# Nanobody substitutions against a Rhodobacterales DUF1491 domain-containing protein

Target: MSEIGMTLSRLSSDSWISSYRQHLQLEGIPFYILKKGNSVAGSILIKVSMSGDLAKVYHNVLDAKGDSNWDVLIEGNHEEIDKSLERQISFDSDLWLLEVEEKEGKCLLDKPFLKRG

Starting nanobody: QVQLVESGGGLVQAGGSLRLSCAASRRSFRFFIMAWFRQAPGKEREFVAKIWSSGSDTTYGDSVKGRFTISRDNAEYLVYLQMDSLKPEDTAVYYCAAIRMVGGGSPAETPDYWGQGTQVTVSS

A model of the two together, with the target as the first chain:
Amino acid sequence: MSEIGMTLSRLSSDSWISSYRQHLQLEGIPFYILKKGNSVAGSILIKVSMSGDLAKVYHNVLDAKGDSNWDVLIEGNHEEIDKSLERQISFDSDLWLLEVEEKEGKCLLDKPFLKRG
Amino acid sequence: QVQLVESGGGLVQAGGSLRLSCAASRRSFRFFIMAWFRQAPGKEREFVAKIWSSGSDTTYGDSVKGRFTISRDNAEYLVYLQMDSLKPEDTAVYYCAAIRMVGGGSPAETPDYWGQGTQVTVSS
């Protein structure tokens, strides 16, 4: 992050999402914000819609060192996924829900520059 | 992009009924608050009704309470406006709109997507 590494700034949820959208746009990957959440610290769920009635939902998980990683929370068909997402939203009104459409599941979340933490 | 297409407008006599439909292009509309607005000639666009994603929470404009009913069918990507006891002052272009939820579960201040509108004319 910083070249000198003395203090790391964490991106707010809305800033991270804006950066993610820009990276997806460069790759021509459709991106949608289905629900906005808390702009500073709202948790982010990302639905990746693939071909063949398949989807994955990614969420952010902290490891023992406190470093964030994107991990698959659920996967299945669209109806099962969407029902689960409706429940998640009902329990956490500050949650962000994003959707990415890519037939093979390419979503860039494996790139180091898209870590949240 | 969510595309919204209204249908069901037309000419109806006062006291009559009409049902408007709005078809959404994407299954993701189920996460949006859906709404109807209307605009009469020479007037500003006015709120008519809105319905949350669950379908159980609705809000109506004062001028239509008790006469209009909003509903949605998330499986078929449809939103309806049932209009009963129609009056000449209900004459307007009716617009379907999709409103993103924001933090705290509130609707965004302005709709994110609009349909093209459908004309409703109520004759006396």

The site spans target strands carrying Tyr32 to Lys35 and Leu97 to Glu101, neighbouring loops, and an acidic helix running from His78 to Ile89. The nanobody meets it with CDR1 and CDR3. Numbering is sequential along each chain, with no antibody scheme.

Both the structures and the binding changes are computer predictions, not measurements. Each mutant alters the baseline, meaning the best nanobody up to that point.

## Mutant 1

Arg27Met with Gly104Asp is predicted to weaken binding sharply. Arg27 in CDR1 rests against target His78, and Gly104 in CDR3 shares a backbone hydrogen bond with target Ser93. The mutant cannot be placed reliably, but trading a positive charge for a negative one may suit this acidic site poorly.

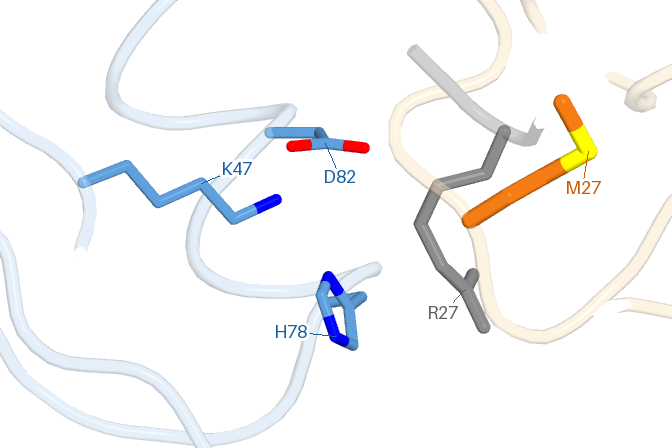
Arg27Met near target Lys47, His78 and Asp82, with the old side chain gray, the new one orange and the target blue. In every panel, a dashed line is a polar contact in that particular model; the discussion ignores those that don't recur across predictions.

## Mutant 2

Val102Trp plus Gly105Asn, both in CDR3, scores below the baseline. Tryptophan touches target Lys36 just as valine does, while Asn105 gives up glycine's faint contact with target Ser93. Binder Gly104 also loses its Ser93 hydrogen bond and Phe31 its contact with target Ile89, so the extra bulk may nudge both loops.

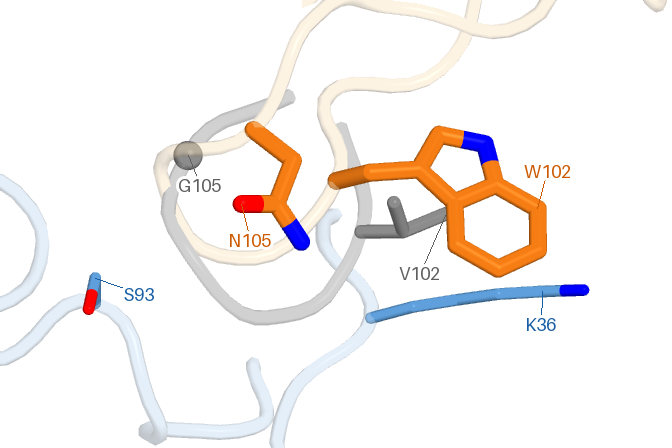
Val102Trp and Gly105Asn with target Lys36 and Ser93.

## Mutant 3

Arg30Leu, Phe31Leu and Gly103Asn together are expected to hurt badly. In the baseline, Arg30 forms salt bridges with target Glu79 and Glu86, and Phe31 nestles among target Leu34, Asp82, Leu85, Glu86, Ile89 and Leu97. Gly103 bonds backbone to backbone with target Lys36. No dependable pose emerges, and any of these substitutions could be responsible.

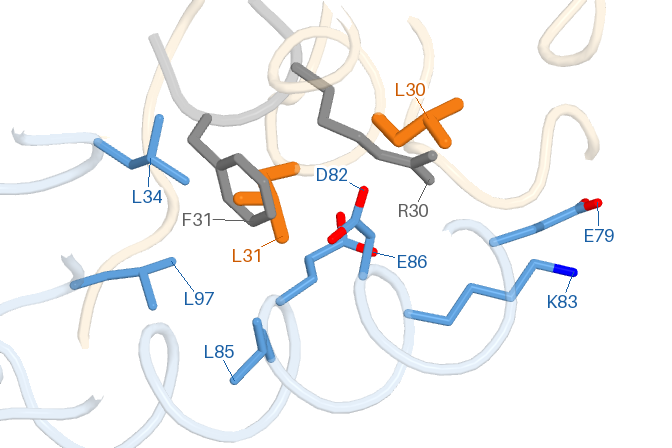
Phe31Leu and Arg30Leu with target Leu34, Glu79, Glu86 and Leu97.

## Mutant 4

Ile33Val with Val102Thr is predicted to strengthen binding and becomes the baseline. Binder position 33 makes no regular contact either way, and the polar Thr102 only grazes target Lys35, Lys36 and Ser93.

Elsewhere, binder Arg27 gains salt bridges with target Glu79 and Asp82, though it also nears the like-charged Lys47, and Gly104 loses its Ser93 hydrogen bond. The new bridges plausibly outweigh those costs, but neither substitution can be credited alone.

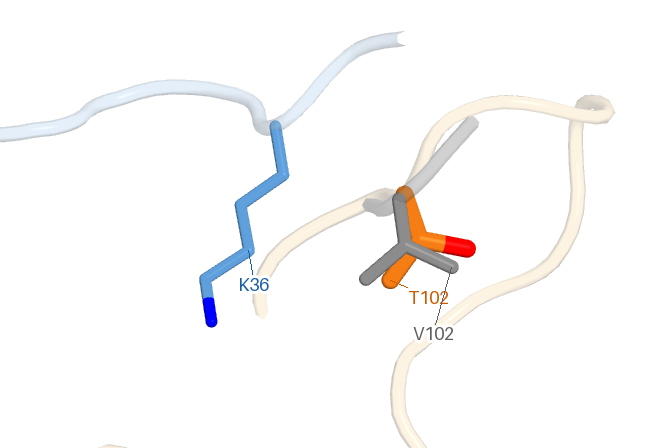
Val102Thr beside target Lys36.

## Mutant 5

Phe31Leu with Gly104Arg scores far below the baseline and leaves the pose uncertain. Leucine may fill the largely hydrophobic pocket less well than a flat aromatic ring. Arginine also adds bulk where glycine just brushes target Ser93 and Asp94.

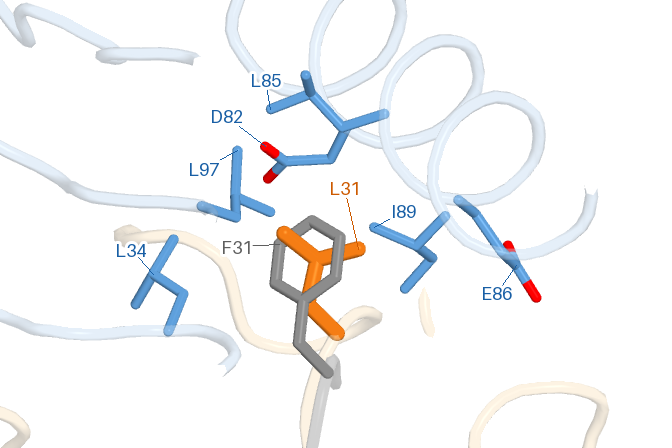
Phe31Leu among target Leu34, Leu85, Ile89 and Leu97.

## Mutant 6

Combining Phe31Pro and Arg100Thr is predicted to weaken binding greatly. Arg100 in CDR3 lies along target Ile33 to Lys36 and hydrogen-bonds to the Ile33 backbone, despite Lys36's nearby positive charge. The mutant has no trustworthy placement. Threonine probably lacks that reach, and proline both removes the aromatic ring and constrains CDR1.

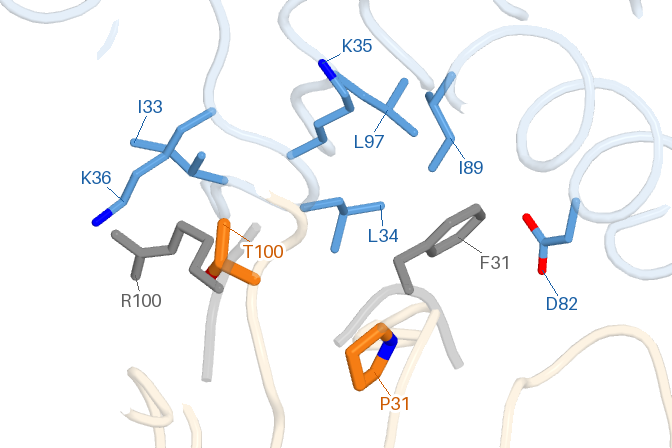
Arg100Thr and Phe31Pro with target Ile33 to Lys36, Ile89 and Leu97.

## Mutant 7

Arg30Glu, Phe31Tyr and Gly103Glu are expected to hurt severely. With no convincing pose, the reasons are inferred: Glu30 would face target Glu79 and Glu86 with the same charge, tyrosine would bring a hydroxyl into the pocket, and Glu103 would restrict the backbone that bonds to target Lys36.

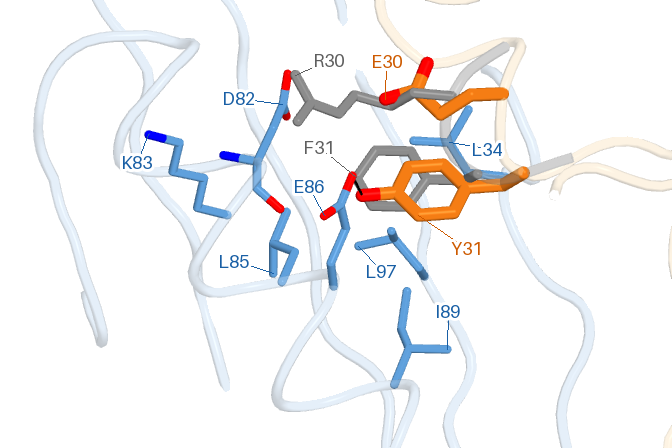
Phe31Tyr and Arg30Glu with target Leu34, Asp82, Glu86 and Leu97.

## Mutant 8

The CDR1 trio Arg26Asn, Arg27Tyr and Ser28Phe scores below the baseline, in a different pose. Arg26 normally lies against target Tyr32 and pairs with Glu99 and Glu101, whereas Asn26 merely skims Asp82. Tyr27 moves to target Glu86 and Ile89, and position 28 leaves target Leu34 for Asp82, Ile89 and Leu97.

Phe28 thus takes up part of the patch binder Phe31 uses in the baseline. The new aromatic contacts apparently fail to repay the salt bridges lost from both arginines.

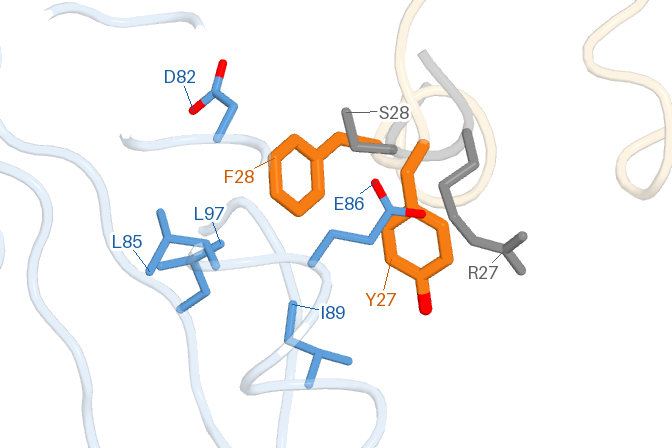
Arg27Tyr and Ser28Phe near target Asp82, Glu86, Ile89 and Leu97, with the old binder laid onto the new pose.

## Mutant 9

A large loss of binding is predicted for Arg27Thr with Gly104Asn, and the placement is unreliable. Short, neutral threonine cannot reproduce arginine's salt bridges to target Glu79 and Asp82. Asparagine may also deny CDR3 a conformation that glycine allows near target Ser93.

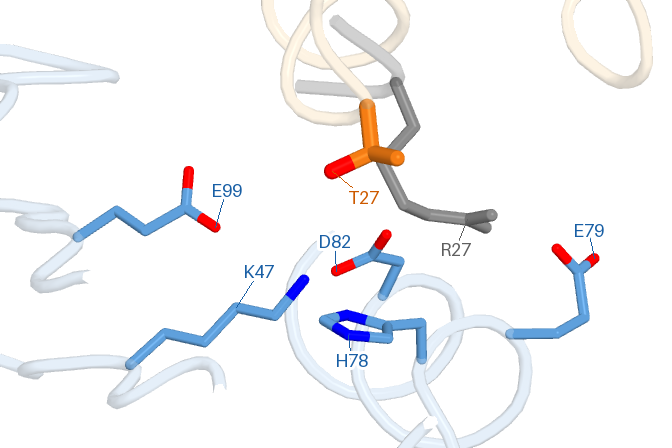
Arg27Thr near target His78, Glu79 and Asp82, with the mutant laid onto the baseline pose.

## Mutant 10

Phe32Trp plus Met101Gln scores far below the baseline. Binder Phe32 leans on target Leu34, while Met101 touches target Lys35 and shares a backbone hydrogen bond with Lys36. Glutamine could in principle keep that bond, so lost hydrophobic contact or crowding by tryptophan may matter more. The pose is too uncertain to tell.

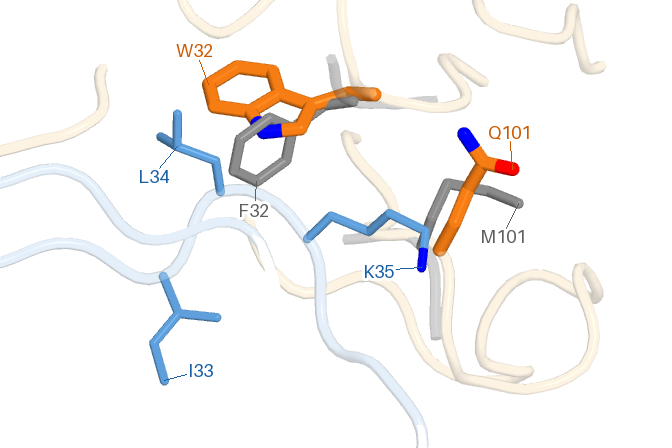
Met101Gln and Phe32Trp with target Ile33, Leu34 and Lys35.

## Mutant 11

Phe32Leu with Arg100Lys is expected to hurt greatly, and no clear pose results. Lysine keeps the charge but lacks the broad guanidinium group, so it may not match arginine's fit against target Ile33 to Lys36. Leucine likewise keeps hydrophobicity but changes the shape presented to target Leu34.

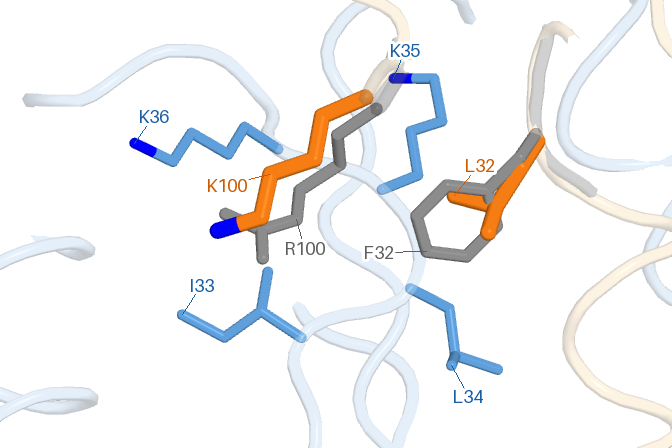
Arg100Lys and Phe32Leu along target Ile33 to Lys36, with the mutant laid onto the baseline pose.

## Mutant 12

Phe32Met, Trp52Ser and the reversion Thr102Val are predicted to weaken binding drastically, leaving the docking unresolved. Trp52 in CDR2 has no regular target contact, and the starting design docks with Val102. Suspicion therefore leans toward losing the Phe32 ring beside target Leu34, though that change is not isolated.

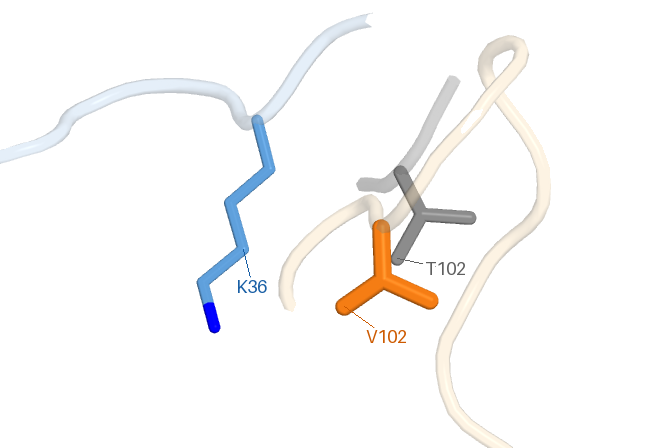
Thr102Val beside target Lys36.

## Mutant 13

Phe31Ile, Phe32Trp and Gly103Glu together score far below the baseline, with no credible placement. A branched side chain in the pocket, a larger ring beside target Leu34 and a less flexible backbone at target Lys36 could each spoil the fit.

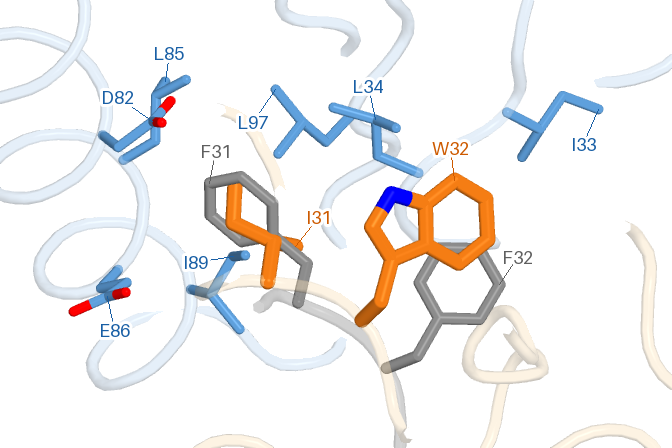
Phe31Ile and Phe32Trp with target Leu34, Leu85, Ile89 and Leu97.

## Mutant 14

Trp52Ser and Ser53Thr in CDR2, with Ser106Arg in CDR3, are expected to help, and all three carry forward. None of these positions holds a lasting target contact before or after, so the contacts leave the gain unexplained. Ser52 being tolerated here adds to the suspicion of Phe32Met in mutant 12.

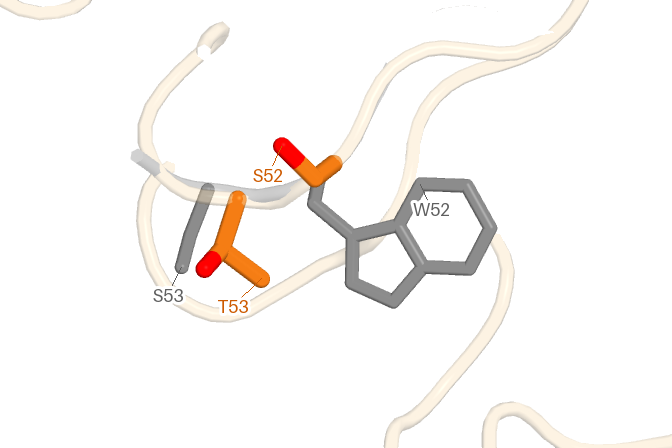
Trp52Ser and Ser53Thr, with no target residue close enough to draw.

## Mutant 15

Arg26Asn with Gly104Arg is predicted to weaken binding steeply and gives no settled pose. Asparagine cannot replace Arg26's salt bridges to target Glu99 and Glu101, and may lose its hydrogen bond to Tyr32. Gly104 now makes a backbone hydrogen bond to target Asp94, which a bulky side chain could disturb even with a complementary charge.

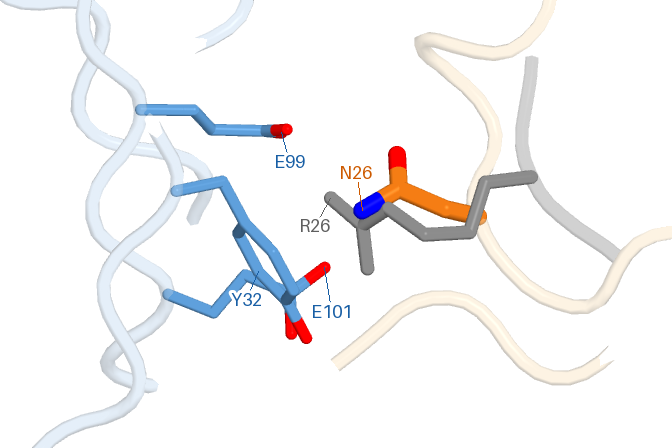
Arg26Asn facing target Tyr32, Glu99 and Glu101.

## Mutant 16

Phe31Leu plus Phe32Tyr scores far below the baseline, and its position on the target is doubtful. Binder Phe32 only brushes target Ile33 and Leu34 in this baseline, whereas Phe31 fills the pocket. Phe31Leu is the likelier cause, since it accompanies large drops with other partners too.

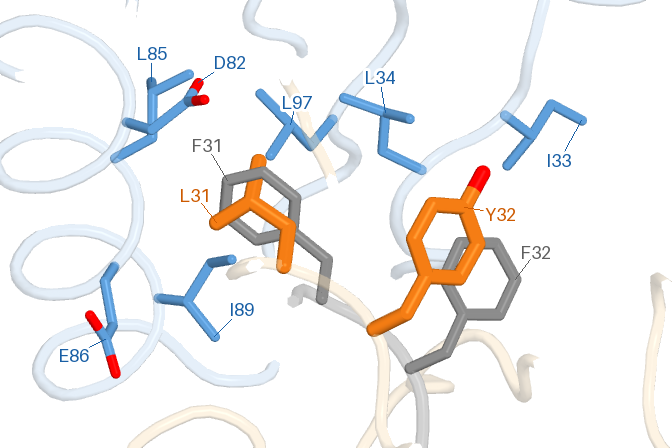
Phe31Leu and Phe32Tyr with target Ile33, Leu34, Leu85 and Leu97.

## Mutant 17

Ser54Asp in CDR2 with Ala108Ser in CDR3 is predicted to strengthen binding, and both are kept. Neither position consistently touches the target in either form. An indirect effect on loop shape is possible, but the contacts offer no explanation.

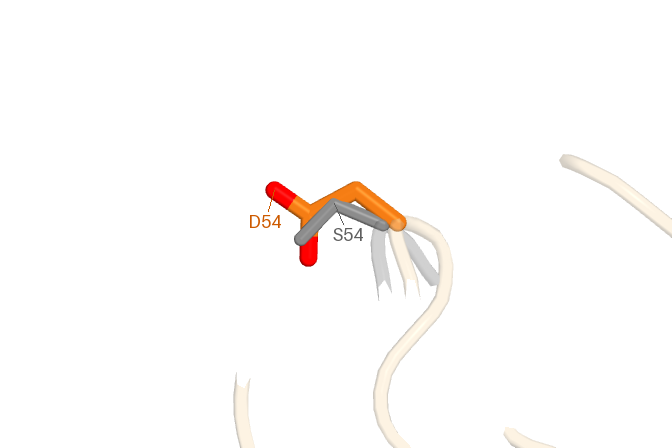
Ser54Asp, with no target residue close enough to draw.

## The final design

Mutant 17 is the best overall, with a confidently predicted interface that scores far above the start. It carries Ile33Val, Trp52Ser, Ser53Thr, Ser54Asp, Val102Thr, Ser106Arg and Ala108Ser.

Final nanobody: QVQLVESGGGLVQAGGSLRLSCAASRRSFRFFVMAWFRQAPGKEREFVAKISTDGSDTTYGDSVKGRFTISRDNAEYLVYLQMDSLKPEDTAVYYCAAIRMTGGGRPSETPDYWGQGTQVTVSS

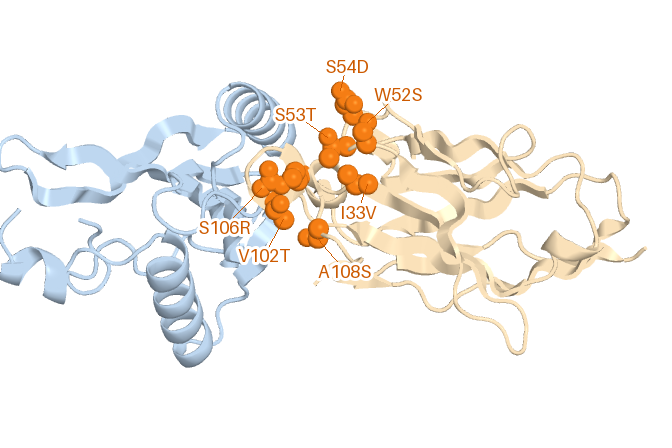
The final complex, with the target pale blue, the binder pale orange and side chains that differ from the start as orange spheres.

## What this target wants

Every mutant combines substitutions, so preferences at single positions are inferences.

In CDR1, the predictions favor arginines facing the target's acidic groups: Arg26 for Glu99 and Glu101, Arg27 for Glu79 and Asp82, and Arg30 for Glu79 and Glu86. They favor phenylalanine at binder position 31, in the pocket lined by target Leu34, Leu85, Ile89 and Leu97, with binder Ser28 and Phe32 also against Leu34.

In CDR3, they favor Arg100 along the target strand, Met101 and Gly103 making backbone bonds to target Lys36, a small residue such as threonine at 102, and Gly104 beside target Asp94.

The predictions argue against removing the CDR1 arginines, replacing either phenylalanine or Arg100 even conservatively, and adding side chains at 103 or 104. The predicted gains come from keeping those anchors and varying positions at the edge of the interface or outside it.